Engineer: The target is nucleoside 2-deoxyribosyltransferase from Pseudomonadota: MKRIYIAGPMTGMPDLNFPAFHAAAGALRGEGYDVVNPAEINADPAAGWLECMRKDIRELVTCEAIYLLPGWEGSRGARLEARIAEGLGFQMIFAEVARAEMEVM

The starting nanobody, numbered sequentially, is: EVQLVESGGGLVQPGGSLRLSCAASGFIFGYRYMSWVRQAPGKGLEWIGRIRYDGTTDYNPSLKSLVTISRDNSKNTLYLQMNSLRAEDTATYYCARHSVFNPNTLDIWGQGTTVTVSS

Predicted structure:
Amino acid sequence: MKRIYIAGPMTGMPDLNFPAFHAAAGALRGEGYDVVNPAEINADPAAGWLECMRKDIRELVTCEAIYLLPGWEGSRGARLEARIAEGLGFQMIFAEVARAEMEVM
Amino acid sequence: EVQLVESGGGLVQPGGSLRLSCAASGFIFGYRYMSWVRQAPGKGLEWIGRIRYDGTTDYNPSLKSLVTISRDNSKNTLYLQMNSLRAEDTATYYCARHSVFNPNTLDIWGQGTTVTVSS
């Protein structure tokens, strides 16, 4: 079973953007995938950024795919995770696609 | 099993309004992106719009002024409000669920509900 890591913006977001992470995790798990959800790993809002990133990267390297939430391009952490995932040959999955692609139904 | 069931179609006069419903079952509706799609007689599929888990929407630009998509996650129901209907809006209307793994793909479709706009 493919193990999928969820990446996206957290810092500075309302509720650390946890609702978006949990919705993605719930949808993917509902399809039977094994999911690493950073909102579940790093639930302590007092933890430092580097501490969280080290834990996150440790889990990321165990995965085969990365699921990129909207706004990931504006997050330093998510950009780093995406770069690592690309370098490791992950399947790159985007939670949203451009509208033009939807017109080819 | 996973099912989507549309309702609310029928005959409506030009200039009229209609609200379609889509009842979802067999999956956690509140986590999923959903779309409405229509097919006029003898024509191809036309994407109407998408609604995210949090209620935010994207629309086909050619239809944006005519339609509003909404959802009630507590009722597992998706809605399509159509206003100022014209004969060219005559079609079968489908609700569909987005695949999480291939997000530009619709993996589950309803049977459709038919809207006829006629004098």

All structures, and every gain, loss or neutral effect, are computed rather than measured.

What do the binder substitutions Y31V and Y59T do?

Analyst: They are expected to hurt greatly. Binder Y31 lies against target helix residues A23, G26 and A27, while Y59 only grazes target R99. The mutant has no reliable pose. Valine may cover the helix less well than a broad ring, but the two effects cannot be separated.

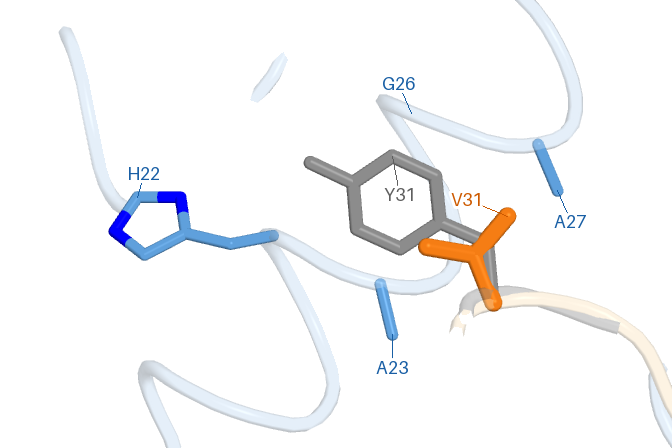
Y31V is overlaid on the parent pose, with the old side chain gray, the new one orange and target H22, A23, G26 and A27 blue. Each close-up shows one of several predicted models, with close polar atoms joined by dashes; some don't hold up in repeat predictions, and the text doesn't count them.

Engineer: What about R50K with F101Y?

Analyst: That ranks worse. Binder R50 forms a salt bridge with target E96, and F101 rests on target K2, I4, Y33, Q91 and I93. Lysine keeps the charge and tyrosine only adds a hydroxyl, but the new pose is too uncertain to explain the decline.

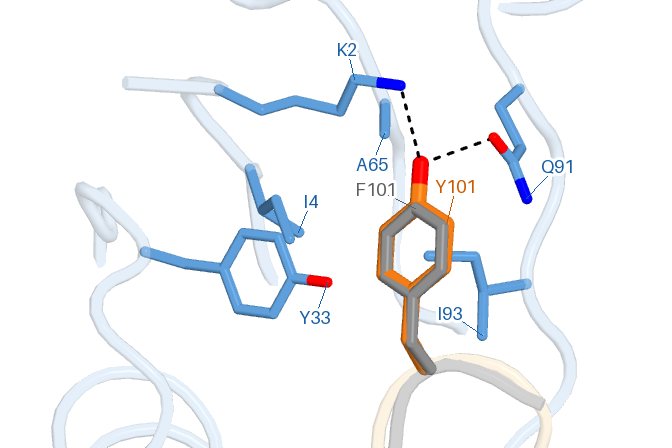
F101Y is shown with target I4, Y33, Q91 and I93.

Engineer: And R50N with P103F?

Analyst: The predicted effect is strongly negative, with no dependable pose. Asparagine cannot keep the salt bridge to target E96, and replacing the proline against target A95 with a bulky ring may disturb the binder's CDR3 loop.

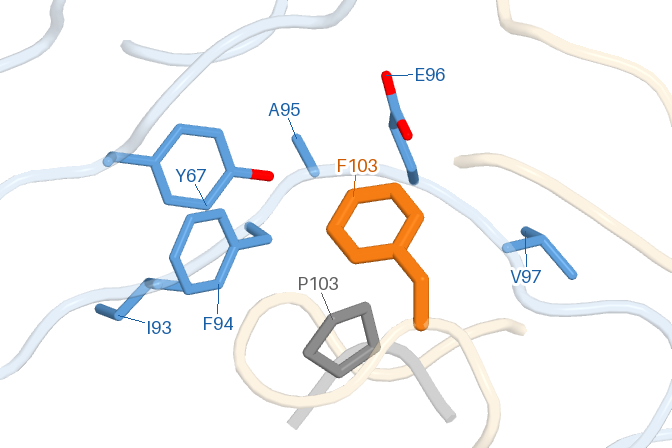
P103F appears with target A95, E96 and V97.

Engineer: How do Y53I, Y59E, R97N and F101L fare together?

Analyst: They rank far worse. The binder gives up aromatic rings against target A20 and A23 and the patch around I93, plus the arginine paired with target E31. The mutant's placement is unresolved, and any substitution could contribute.

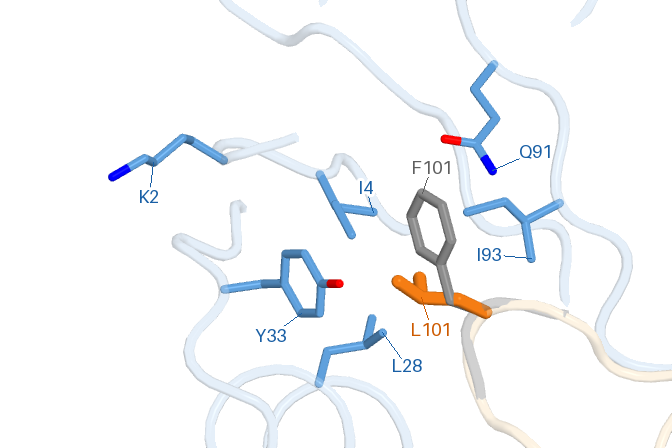
F101L is drawn with target I4, Y33 and I93.

Engineer: What happens with R97L and D107N?

Analyst: The pair is computed to be highly unfavorable and yields no trustworthy pose. Binder D107 sits near the like-charged target E31, so neutralizing it might ease repulsion. However, R97L removes a salt bridge to that same glutamate, which may matter more.

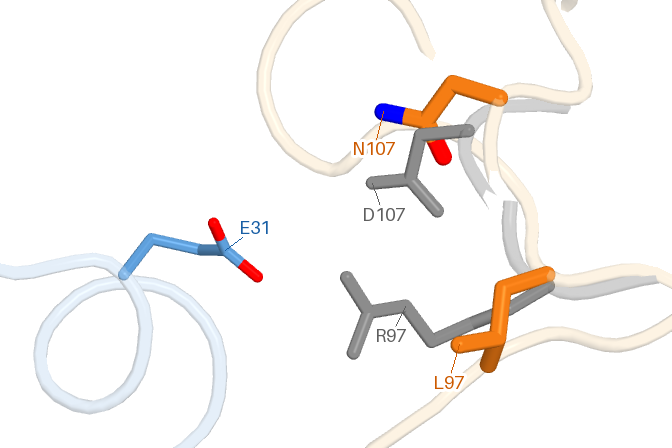
R97L and D107N are overlaid on the parent pose beside target E31.

Engineer: And V100K with N104I?

Analyst: This mutant is much less likely to bind, by the model. Binder V100 nestles against target A27, L28 and E31, and N104 meets target V97. The new contacts are uncertain, but a long, charged lysine may fit poorly in valine's partly nonpolar site.

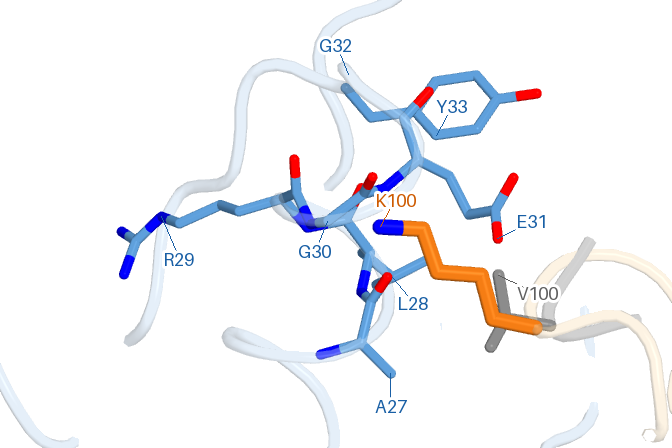
V100K is overlaid on the parent pose near target A27, L28 and E31.

Engineer: What about R50H and V100Y?

Analyst: They are expected to hurt badly, and no clear pose emerges. Mostly neutral histidine is probably a poor partner for target E96, while tyrosine may crowd the space beside target A27 and L28.

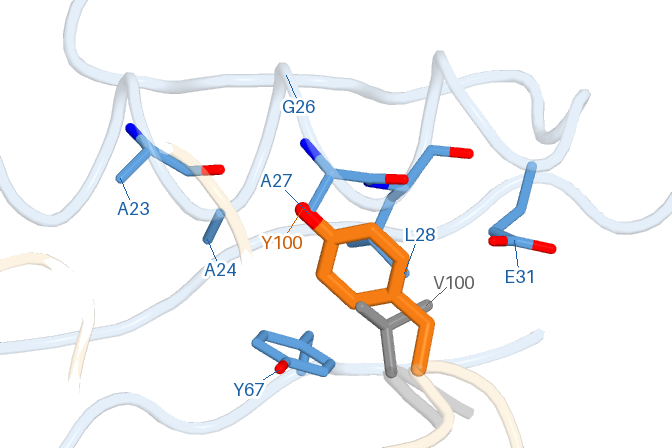
V100Y is overlaid on the parent pose near target A27, L28, E31 and Y67.

Engineer: How about Y31D, R32Y, R52E and F101L?

Analyst: That ranks far worse, without a credible pose. Binder R32 and R52 normally form salt bridges with target E31 and E96, respectively. Removing both arginines and adding two acids plausibly mismatches this acidic surface, although altered packing could also matter.

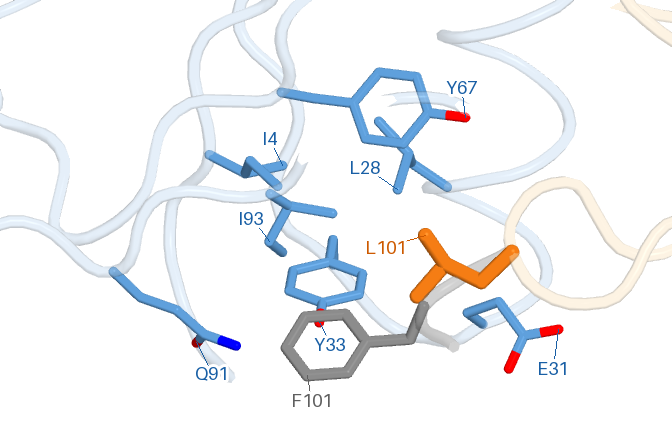
F101L is shown with target I4, Y33, Y67 and I93.

Engineer: What do I28T, G30S, N102R and L106S do?

Analyst: The predicted effect is strongly positive, and this becomes the parent sequence. The first three positions make no stable target contact before or after, and S106 retains little of leucine's contact with target M105. Binder R50 gains a hydrogen bond to the backbone of target V97, D58 meets target R99, and N104 leaves target V97. The benefit may be indirect, as the contacts don't explain its size.

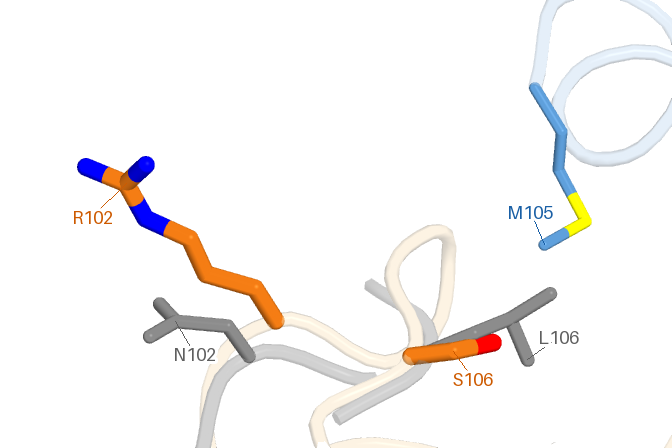
L106S and N102R are drawn with target M105.

Engineer: On that parent, what about T56S and S106F?

Analyst: The mutant ranks better and is carried forward. Position 56 still has no lasting contact, while F106 lies against target M102 and M105. Binder V37 and L45 also reach target M105, and N104 regains target V97. An aromatic ring suits flexible, nonpolar methionines, so this cluster plausibly contributes, though S106F is not isolated.

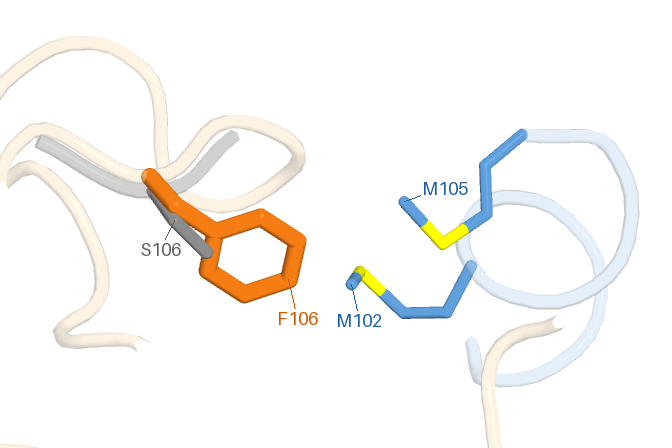
S106F appears with target M102 and M105.

Engineer: And Y53W with T56S and S106F retained, together with F101T?

Analyst: That is computed to be favorable, so Y53W and F101T join the parent sequence. Binder W53 covers target P19, A20 and A23 as tyrosine does, without its hydrogen bond to the A20 backbone. T101 keeps target Y33 and I93 but loses I4. Binder V100 gains packing against target A27 and Y67, and its backbone hydrogen bonds to Y67. The broader ring may cover the helix better, or the smaller threonine may let CDR3 settle.

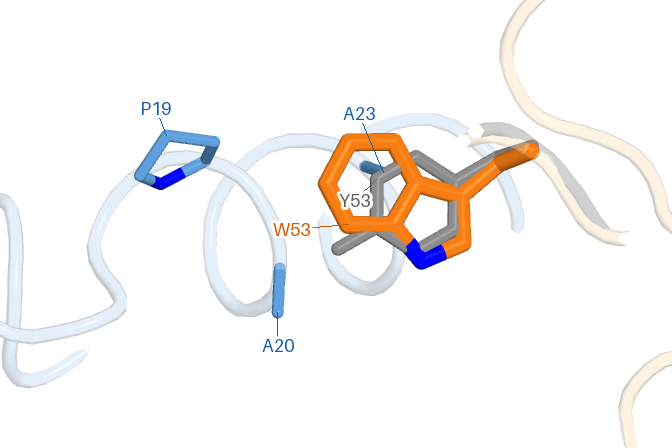
Y53W is shown with target P19, A20 and A23.

Engineer: What happens with Y59W and N104F?

Analyst: They are expected to hurt. W59 loses tyrosine's faint contact with target R99, and position 104 shifts from target V97 to M102 and M105. Binder P103 picks up target V97, but R50, D58 and H98 lose their respective contacts with target V97, R99 and M102. The added bulk may displace useful neighbors.

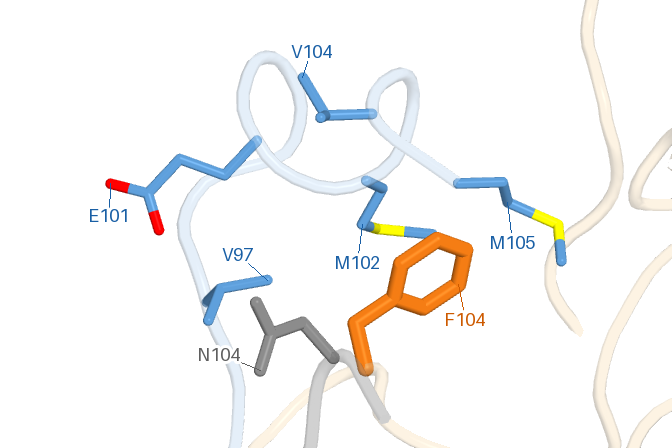
N104F is drawn with target V97, M102 and M105.

Engineer: How about W53F and H98G?

Analyst: By the model, this mutant is far less likely to bind. The smaller F53 loses target P19, and glycine gives up histidine's contact with target M102. Binder N104 moves from target V97 to M102, P103 leaves target A95, and R50 loses its hydrogen bond to the target backbone. Reduced packing and a more flexible CDR3 could both contribute.

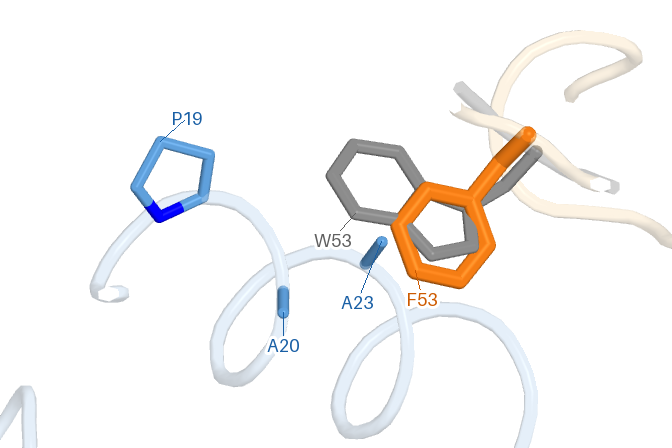
W53F appears with target P19, A20 and A23.

Engineer: And Y59K with N104L?

Analyst: The predicted effect is about neutral, so the parent sequence stays. K59 still only brushes target R99. L104 keeps target V97 and adds E101 and M102, and binder P103 also reaches V97, while L45 loses target M105. More contacts need not mean a better design.

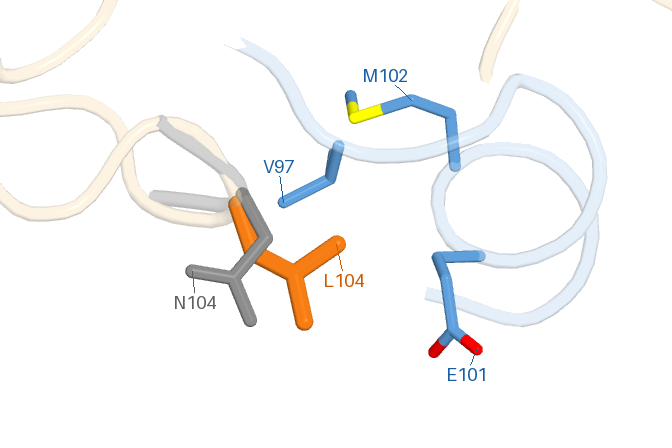
N104L is shown with target V97, E101 and M102.

Engineer: What do Y31R and R50L do?

Analyst: They rank worse. R31 keeps target A23 but loses G26 and A27. L50 rests on target V97 without arginine's salt bridge or hydrogen bond. Binder Y33 loses its hydrogen bond to target E96 and R52 its salt bridge, suggesting an interdependent network. New contacts from binder N104 to target A98 and E101 apparently do not compensate.

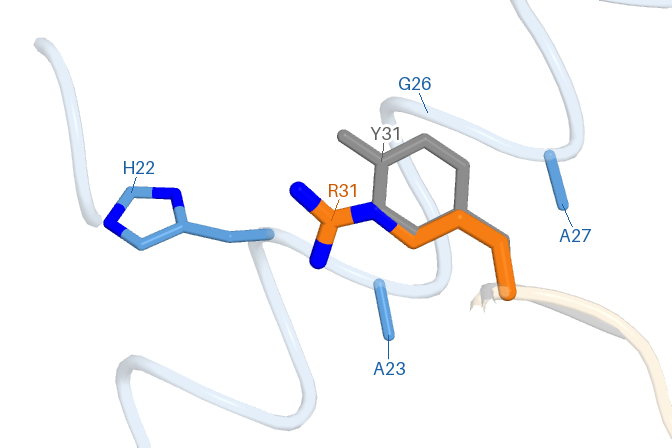
Y31R is drawn with target A23, G26 and A27.

Engineer: What about R32Y, R52E, D58N and T101L?

Analyst: The combination is computed to be very unfavorable. Y32 replaces the salt bridge to target E31 with a hydrogen bond. E52 disengages from target E96, which also loses its bonds to binder Y33 and R50. N58 hardly reaches target R99, while L101 keeps threonine's partners. Lost charge pairing is a likely cause.

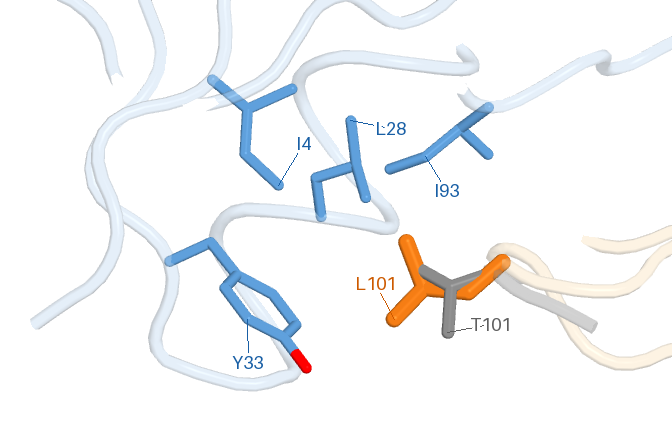
T101L appears with target I4, L28, Y33 and I93.

Engineer: And Y31K with R32L?

Analyst: That ranks much worse. K31 keeps target A23 and G26 but loses A27. L32 only skims target A27 and cannot pair with target E31. The positive charge at binder position 31 apparently does not replace the one at 32.

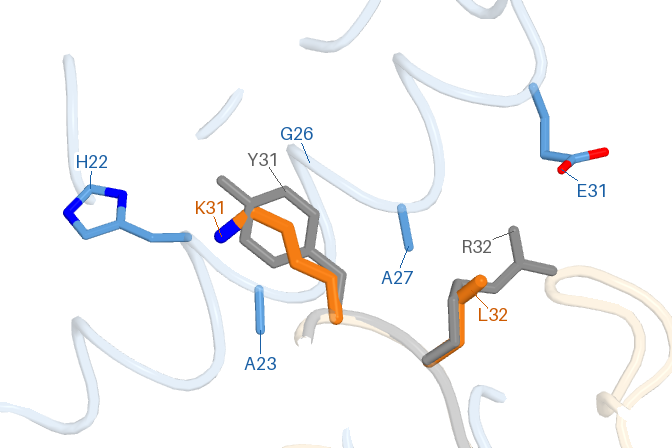
Y31K and R32L are shown with target A23, G26, A27 and E31.

Engineer: Which design ranks best overall?

Analyst: The one carrying I28T, G30S, Y53W, T56S, F101T, N102R and L106F, which ranks far better than the start and has a confidently predicted interface: EVQLVESGGGLVQPGGSLRLSCAASGFTFSYRYMSWVRQAPGKGLEWIGRIRWDGSTDYNPSLKSLVTISRDNSKNTLYLQMNSLRAEDTATYYCARHSVTRPNTFDIWGQGTTVTVSS

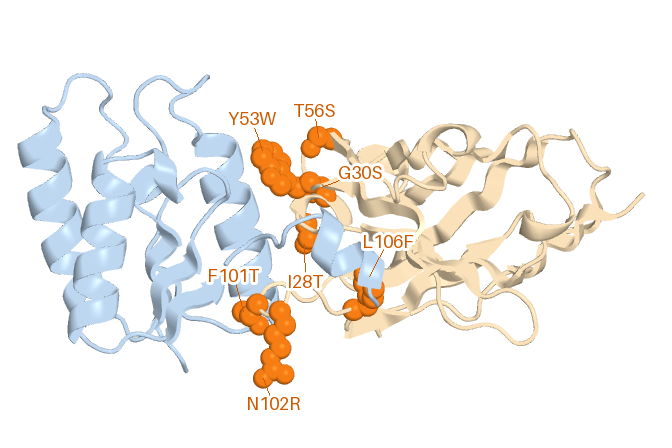
The final complex shows the target in pale blue and the binder in pale orange, with side chains that differ from the start as orange spheres.

Engineer: What does this target want from a binder?

Analyst: The predictions favor arginines facing its glutamates: binder R32 and R97 at target E31, and R50 and R52 at target E96, supported by a hydrogen bond from binder Y33. They also favor broad rings, Y31 and W53, on the target's alanine-rich helix. Binder F106, H98 and the framework residues V37, L45 and W47 together cover target M102 and M105. Compact V100, T101 and P103 suit the surface around target L28, I93 and A95.

The predictions argue against removing those arginines, replacing Y31, putting glycine at 98, or adding bulk at 100 or 103. Every mutant combines substitutions, so these preferences for individual positions remain inferences.